# Nanobody variants at a predicted interface with dnaaf10

## The starting interface

The starting design was a 123-residue nanobody (VHH) modelled with its CDR3 loop lying against dynein axonemal assembly factor 10 (dnaaf10) from Dictyostelium discoideum. All structures and effects on binding were computed, not measured.

Target sequence: MSALGESNNKQNGKEILHNYVTKKLTSQPYSCQWIPTSCSVVTVGKKTSGGISKGDIKIHQLEFDDTSGDPKLNLVYENEFTNPFRCLSFFKQANQLQQQDNRKFITGDFNGQISEWDSDICDIPIWGVKGAHQGSISAIDAYADNLVVCGGKDGTIKVYDTRIKPNSANDNNGNNSSPISTFEQTNKSNCWSICTNDNNIIAGFENGDLNIYNLKTNSIQSTTKLNGGICSIDSNDRSNILNQFLITTNKSFISIASFNNNNNNNIEFKDYDINKEPNQTIWSGIYSPWNKKDNENIFTIAQGDGSVSMYRDDCKLIDKVLVSDLPILSLDYSKDRKGLLCCISLKKQLSILISPC

Starting binder sequence: EVQLVESGGGLVQAGGSLRLFCAASSFTFSSRSMAWLRQAPGKRREWVALISEGGDTDYADSVKDRFTISRDNAKNTVSLQMNSLKPEDTAIYFCATREYDMRPDSRYVFDYWGQGTQVTVSS

A model of the two together, with the target as the first chain:
């Protein structure tokens, strides 16, 4: 569905959450994020041709017709690689709205490899680790200039510093670099989600485990179990990720969590049912970086029914839009243009949404 | 190329049992998750059961405790034992696989499908 002019998308003079422009892709994206200091989006995923699946990186630039002002998504880069990509992360900053020069991103693939890319020149990775995990990498998050945290099918959480150059020879497991920390699970549940800064890691697992790690002591700080697999985790404050964080699940609910400052290691969880149907997957949820002056926290979720919904942090619905008839897998807020989101669907679509906040 | 061929469908009375088989022609069978899905006339295709490469299973609520998925890696087959069949189980049943598992929800992410086998449950 192509976007229409601004006057057609307002109610009572206010912007509503709506699909601004959608483009059908020639490949299946699995993750999308905005390139910092730009109007461009990276998508990573899988391209299947002749029964052979390869990894794919695309970059689209949001442009406007000089005469009509109508939006379009111009493909400005694409390339294919050996292994399909599952996830990507740009390096998050403590202040997400500050302009940043770091335009590098990290990918995790289905064969356990992480790679770092310069978004200006994506032909060859500039850093990477083969065999970072045994099996697929399902979760990756990067912070500051160099910190990378990844997790996946083997149930481990590994921490890397991209300033540490890989050895020219592989080790006996095919790794080019050793992690600076590794956290293991006794039950080896698949890690589906990660949120990190330089002090803490929040990791979510298929079996509903939620673990908080302390990077300064290199130890687990807290464990909790939710009644659903943990699909995504995002924090309202990258400088203190435990202030408030959003957990989405595959059991039709979300949880909003924070530490109780009066009781060490006591996390308070408030669960909210999102869907009437049981066992519905809420693939992704993220806070808006455009916090208002009165410290209001707003988040947006992407769902398996193809919808995108905005909420206040008491889970009161602000607005909802149906973007696709198939699941929305990934979404991201622009840090450069207030109110813009990108999202991708299982219908091979990249969409740009406009939101009220 | 992966080929999947279903068999074992047919007509059965309500309360009866049926066992479906899926033959895969791929030397990488043991490394892939296998699934059964079904589609009743005029309805969306729905997920029924999944078995991972390591043998872990999962089932749709509507069939839990009545259906059992299993695999035989030596014979490159996956099967679905269906017990206590109801008329609402009437559908074309499809065997499916994917090259890579898709987290957090792989129920509808499949790359290869069989032709399907008809199961009809009479009351």
């Amino acid at each position: 569905m192509s976007a229409l002019g601004e006057s057609n998308n307002k109610q009572n003079g206010k912007e509503i959450l709506h699909n601004y422009v959608t483009k059908k892709l020639t490949s299946q994206p699995y993750s999308c994020q905005w390139i910092p200091t730009s109007c461009s989006v990276v998508t990573v995923g899988k391209k299947t041709s002749g029964g052979i699946s390869k990894g794919d990186i695309k970059i689209h630039q949001l442009e406007f017709d000089d005469t009509s002002g109508d939006p379009k998504l111009n493909l400005v880069y694409e390339n294919e690689f050996t292994n399909p990509f599952r996830c990507l992360s740009f390096f998050k900053q403590a202040n997400q709205l500050q302009q940043q020069d770091n335009r590098k991103f990290i990918t995790g693939d289905f064969n356990g490899q992480i790679s770092e890319w310069d978004s200006d020149i994506c032909d060859i990775p500039i850093w990477g680790v083969k065999g970072a995990h045994q099996g697929s990498i399902s979760a990756i998050d990067a912070y500051a200039d160099n910190l990378v945290v990844c997790g996946g099918k083997d149930g481990t959480i590994k921490v890397y510093d991209t300033r540490i150059k890989p050895n020219s020879a592989n080790d006996n497991n095919g790794n080019n670099s050793s992690p600076i920390s590794t956290f293991e699970q006794t039950n080896k549940s698949n890690c589906w989600s990660i949120c990190t800064n330089d002090n803490n890691i929040i990791a979510g697992f298929e079996n509903g485990d939620l673990n908080i790690y302390n990077l300064k002591t290199n130890s687990i700080q807290s464990t909790t179990k939710l009644n659903g697999g943990i699909c995504s985790i995002d924090s309202n404050d990258r400088s203190n990720i435990l202030n408030q964080f959003l957990i989405t699940t595959n059991k039709s609910f979300i949880s909003i969590a924070s530490f109780n400052n009066n009781n060490n290691n006591n996390i308070e969880f408030k669960d909210y049912d999102i869907n009437k149907e049981p066992n519905q997957t809420i693939w992704s949820g993220i806070y808006s970086p455009w916090n208002k002056k009165d410290n209001e926290n707003i988040f947006t979720i992407a769902q398996g029914d193809g919808s995108v919904s905005m909420y206040r942090d008491d889970c009161k619905l602000i607005d909802k839009v149906l973007v696709s008839d198939l699941p929305i897998l990934s979404l991201d807020y622009s840090k450069d243009r207030k109110g813009l989101l990108c999202c991708i669907s299982l219908k091979k679509q990249l969409s740009i949404l406009i939101s009220p906040c | 190329e992966v080929q999947l061929v279903e068999s074992g469908g047919g007509l059965v009375q309500a309360g009866g049992s049926l066992r479906l088989f899926c033959a895969a022609s791929s030397f990488t069978f043991s490394s892939r998750s296998m699934a059964w899905l079904r589609q009743a006339p005029g309805k969306r295709r729905e997920w029924v059961a999944l078995i991972s490469e390591g043998g872990d299973t999962d089932y749709a609520d509507s069939v839990k405790d009545r259906f059992t998925i299993s695999r035989d890696n030596a014979k490159n087959t996956v099967s679905l034992q269906m017990n206590s069949l109801k008329p609402e189980d009437t559908a074309i049943y499809f065997c499916a696989t994917r090259e890579y598992d898709m987290r957090p929800d792989s129920r509808y992410v499949f790359d290869y499908w069989g032709q399907g086998t008809q199961v009809t449950v009479s009351s």

Residues were numbered sequentially along each chain, without an antibody numbering scheme. Binder Y100 rested against target P84 and F110, and binder M102 lay among target Y30, R86, F110 and W283. Further along the loop, R103, P104 and D105 covered target W192, C231, T281 and W283, while V109 met target L346. Polar links included hydrogen bonds from binder E99 to target S53 and from binder D61 and R107 to target N279, as well as a salt bridge from binder D111 to target K46.

Each mutant was built on the best design so far, termed the incumbent, and compared with it.

## The centre of CDR3

The first mutant, M102A, shortened the binder methionine that touched target Y30, R86, F110 and W283. Following this substitution, the complex showed severely impaired predicted binding, and the starting design was retained. The mutant could not be placed on the target with confidence. A lone methyl group probably left too much empty space among the three aromatic rings.

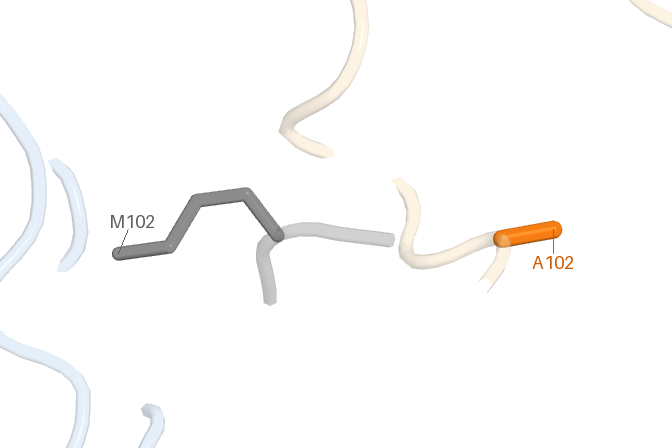
M102A is shown with the old binder overlaid on the new pose, the old side chain in gray and the new in orange; target residues, blue in these close-ups, are too distant to appear here. These views use one predicted model apiece and draw its polar contacts as dashes; only those that persist from model to model count as bonds in the text.

M102I put a branched side chain in place of the same methionine, beside the same four target residues. With isoleucine installed, the design was predicted to be a roughly equivalent binder, and the substitution was not kept. I102 still met target Y30, F110 and W283 but no longer R86. Binder E99 gained a salt bridge to target K46 and a hydrogen bond to T48, whereas binder R107 lost its bond to the target N279 backbone and approached the like charge of target K251. These gains and losses may have cancelled out.

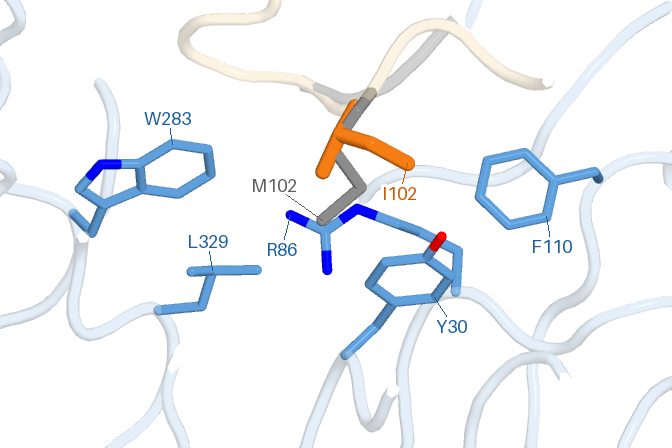
M102I is shown with target Y30, R86, F110, W283 and L329.

M102V exchanged the methionine in this aromatic site for a branched residue one carbon smaller than isoleucine. When assessed against the target, the mutant was predicted to bind more strongly than the starting design, and it became the incumbent. V102 touched all four original partners, so the contacts alone did not explain the gain. Valine may have been large enough to fill the site while fitting more easily than isoleucine and giving up less conformational freedom than methionine.

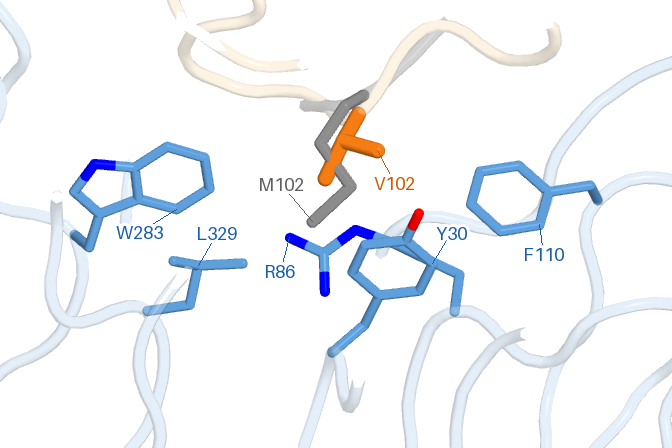
M102V is shown among target Y30, R86, F110, W283 and L329.

The next mutant combined D101F with P104I. Binder D101 had only grazed target F110, whereas P104 had nestled against target W192, C231 and W283. Together, the substitutions sharply decreased the binder's predicted affinity and were discarded. No reliable bound arrangement emerged. Removing the proline ring may have loosened the loop, or the added phenyl ring may have crowded it, but this mutant could not distinguish the two effects.

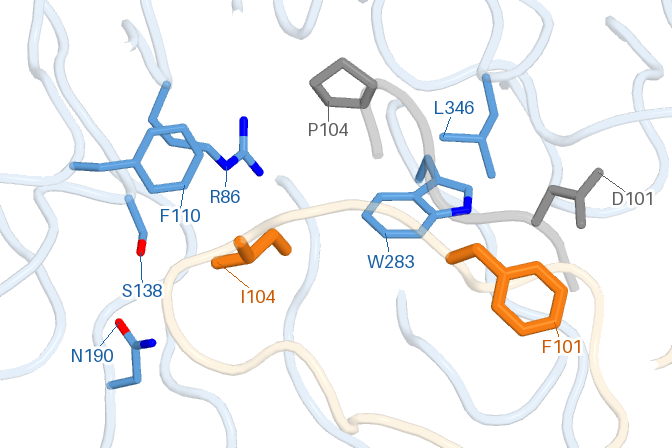
P104I and D101F are shown, with the old binder overlaid on the new pose, near target R86, F110, S138, N190, W283 and L346.

## CDR1 and the length of CDR3

S26A and Y112L were introduced together. Binder S26, in CDR1, had no stable target contact, and Y112 only brushed target T48 and G51. Predicted affinity was approximately maintained, and the incumbent stood. Neither new residue engaged the target consistently. Elsewhere, binder R44 gained a salt bridge to target D325, E99 a hydrogen bond to the target S53 backbone, and P104 a contact with target T281, while binder Y100 lost a contact with target K46. The two original side chains had probably contributed little in this background.

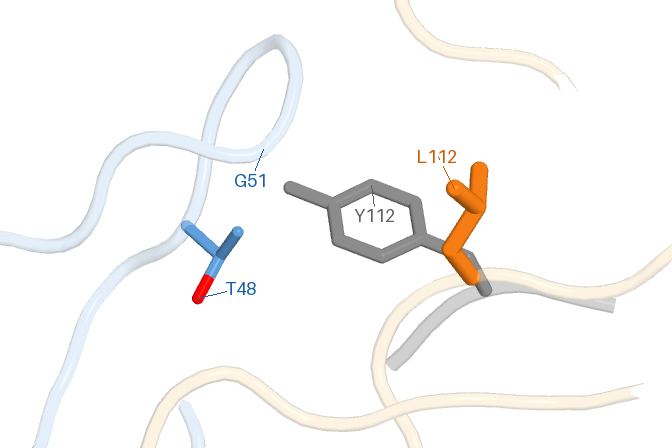
Y112L is shown beside target T48 and G51.

P104V altered only the binder proline that lay against target W192, C231 and W283. Following this substitution, modelled binding was greatly impaired, and proline was retained. The complex was too uncertain for contacts to be assigned. Because valine is nonpolar and similar in size, the result suggested a need for the ring itself, which restrains the backbone and can stack against tryptophan. Loss of that ring could also have accounted for the earlier D101F/P104I result.

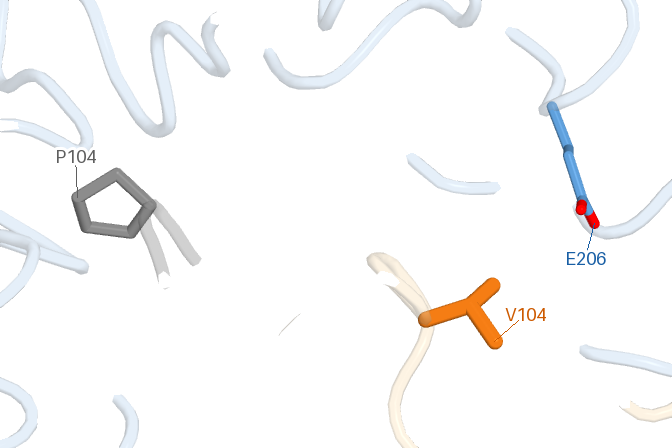
P104V is shown with target E206, the old binder being overlaid on the new pose.

S26G and R32Y changed two CDR1 residues, neither of which had a lasting contact with the target. With both installed, the design was predicted to be a slightly superior binder, and it became the incumbent. G26 lightly touched target G50 and G51, and Y32 also skimmed G51. Binder Y112 now rested on target T48 and hydrogen-bonded to the G51 backbone, although binder Y100 lost its contact with target K46. A closer fit around this glycine-containing target loop may have produced the small gain, which could not be assigned to either substitution.

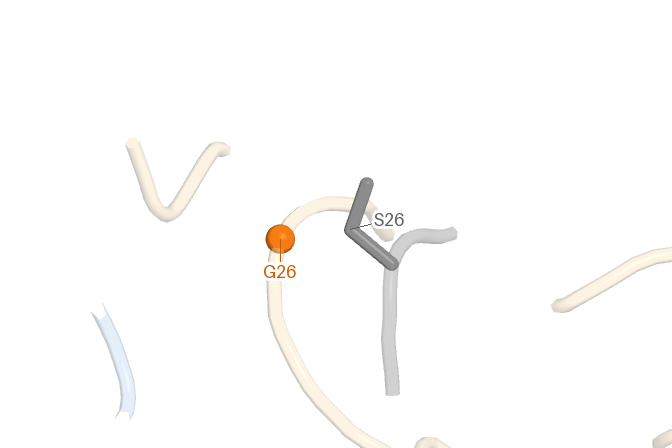
S26G is shown, with no target residue near enough to be drawn.

## The flanks of CDR3

D101E and V109I each added one carbon to a side chain. Binder D101 had been in marginal contact with target F110, and V109 had leaned on target L346. This mutant was predicted to bind more strongly than the incumbent, and both substitutions were carried forward. E101 still only grazed F110, but I109 reached target W283 as well as L346. The binder E99 backbone gained a hydrogen bond to target K46 and Y100 settled against target S53, while R107 lost its bond to the target N279 backbone. Broader nonpolar packing by I109 was a plausible cause, although its effect was not separated from that of E101.

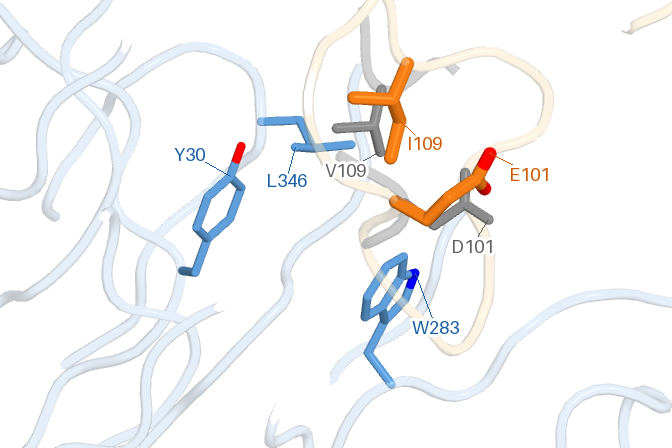
V109I and D101E are shown with target Y30, W283 and L346.

E99L replaced a binder glutamate that hydrogen-bonded to target S53 and, through its backbone, to target K46. The substitution greatly decreased the binder's computed affinity and was rejected. No dependable model of the complex was obtained. The leucine side chain cannot form hydrogen bonds, and it probably suited this polar, positively charged patch much less than a carboxylate did.

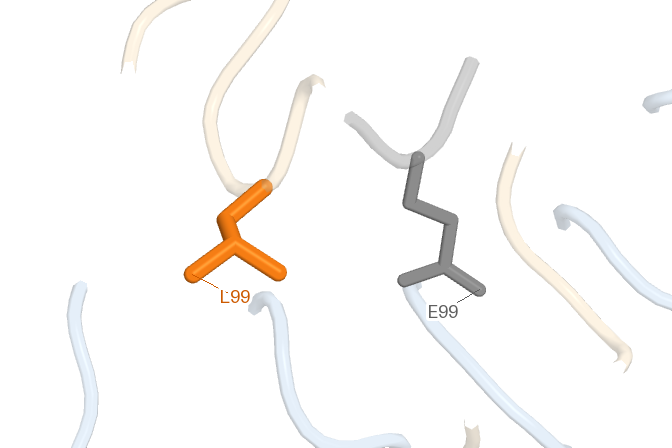
E99L is shown with the old binder overlaid on the new pose and no target residue within drawing distance.

I109V was then paired with D111N. Binder I109 had spanned target W283 and L346, and D111 had formed the salt bridge to target K46. Predicted affinity worsened markedly, leaving the incumbent in place. The mutant's position on the target remained unresolved. Since earlier designs had accommodated V109, neutralising the partner of K46 seemed the likelier cause, although reduced packing at position 109 may have contributed.

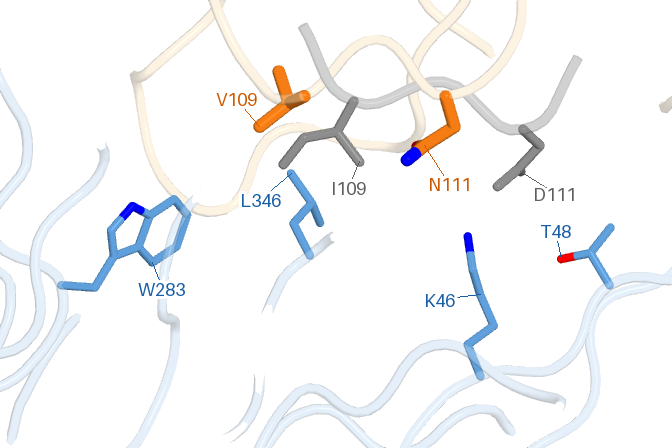
I109V and D111N are shown with target K46, T48, W283 and L346.

Y108T removed an aromatic ring from a binder position that made no persistent contact with the target. Following this substitution, the complex showed far weaker predicted binding, and tyrosine was kept. The mutant had no well-defined binding mode, and interface contacts did not explain the loss. Y108 may have supported the shape of CDR3 from within the nanobody.

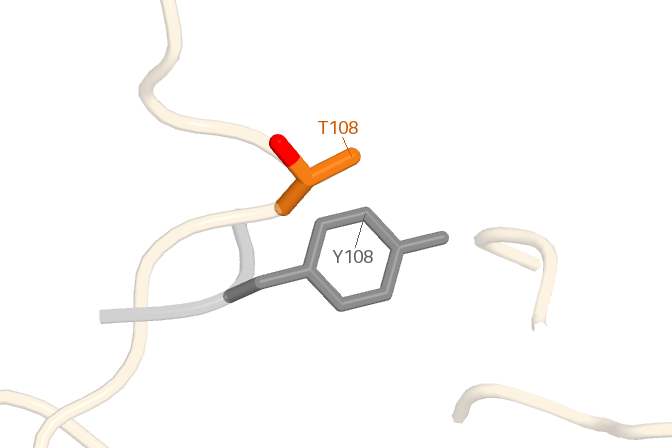
Y108T is shown, with no target residue close enough to appear.

## The rim of the interface

G26L was combined with I109V. Binder G26 had lightly touched target G50 and G51, while I109 had lain against target W283 and L346. With this pair installed, the design was predicted to be a far inferior binder, and neither substitution was kept. No trustworthy contacts could be read from the model. Leucine may have been too bulky at a position that had accepted serine, alanine and glycine. However, both mutants containing I109V had fared poorly, so a substantial cost from shortening I109 could not be excluded.

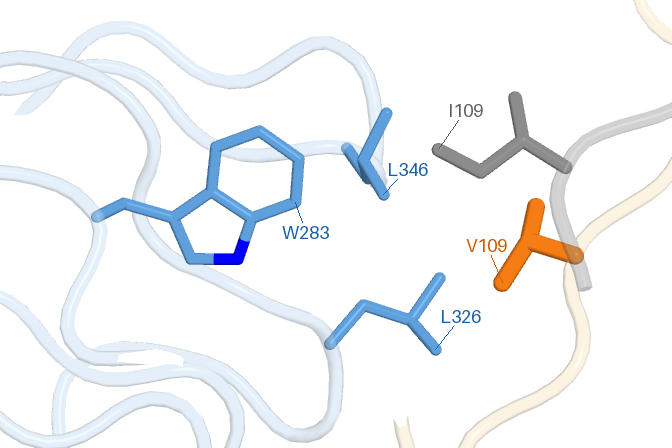
I109V is shown with target W283, L326 and L346.

R103Y replaced a binder arginine that, in the incumbent, lay on target W192, formed a salt bridge with E206 and hydrogen-bonded through its backbone to R86. The substitution increased the binder's predicted affinity, and the mutant became the incumbent. Y103 preserved the backbone bond and the W192 contact and also reached target N190, while binder R107 regained its bond to the target N279 backbone. The flat, rigid ring probably covered this surface well enough to outweigh the lost salt bridge.

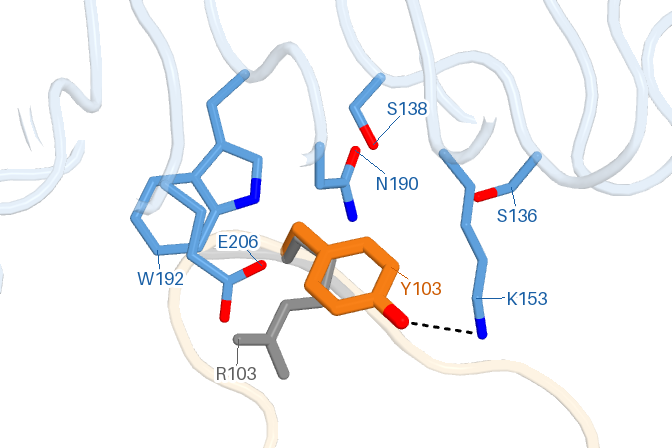
R103Y is shown with target S136, S138, K153, N190, W192 and E206.

D111Q placed a longer, neutral amide where the binder aspartate had paired with target K46. The mutant was predicted to bind much less strongly than the incumbent and was set aside. Its placement on the target was uncertain. Although the added length may have mattered, this result and that of the mutant containing D111N both pointed to a need for negative charge opposite K46.

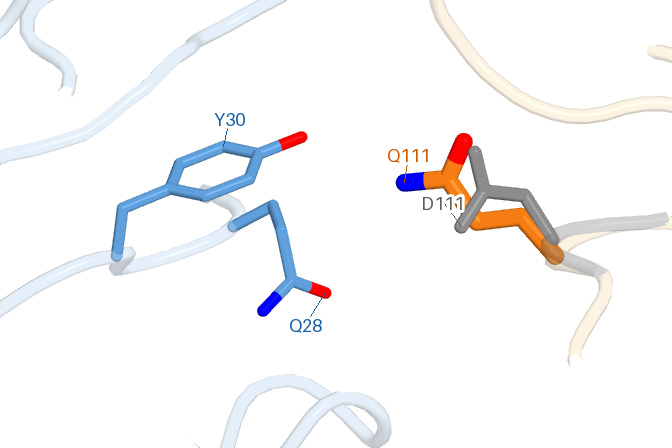
D111Q is shown, with the old binder overlaid on the new pose, near target Y30 and Q28.

## The interface as a whole

The best design carried S26G, R32Y, D101E, M102V, R103Y and V109I. It was predicted to bind far better than the starting design, and its interface was modelled with confidence.

Final binder sequence: EVQLVESGGGLVQAGGSLRLFCAASGFTFSSYSMAWLRQAPGKRREWVALISEGGDTDYADSVKDRFTISRDNAKNTVSLQMNSLKPEDTAIYFCATREYEVYPDSRYIFDYWGQGTQVTVSS

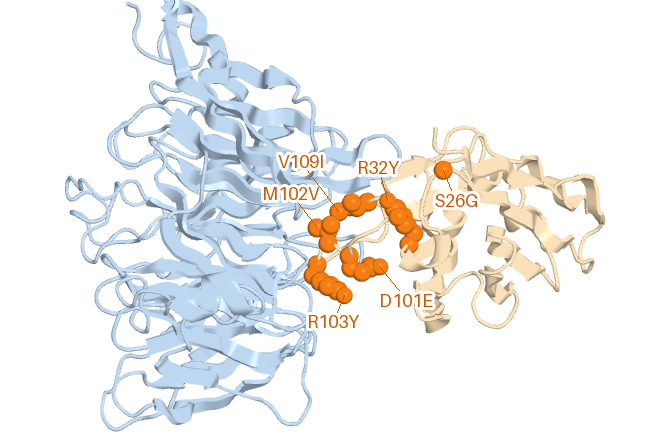
The whole final complex is shown with the target in pale blue, the binder in pale orange and the side chains that differ from the start as orange spheres.

Overall, the predictions favored a CDR3 that fitted closely over the target's aromatic residues. They preferred a compact valine at binder position 102 among target Y30, F110 and W283, a tyrosine at 103 against target N190 and W192, and a proline at 104 against target W192 and W283. Isoleucine at 109, glutamate at 101, and glycine at 26 with tyrosine at 32 were supported only as parts of paired substitutions. Binder Y100, D105 and R107 also contacted the target but were never varied.

Around this core, the predictions favored acidic side chains at binder positions 99 and 111, facing target S53 and K46, and the best design added hydrogen bonds from Y32 and Y112 to the target G51 backbone. They disfavored trimming position 102 to alanine, replacing P104, removing either of those negative charges and, less certainly, adding bulk at position 26. They also favored keeping the tyrosine at binder position 108, even though it had no stable contact with the target.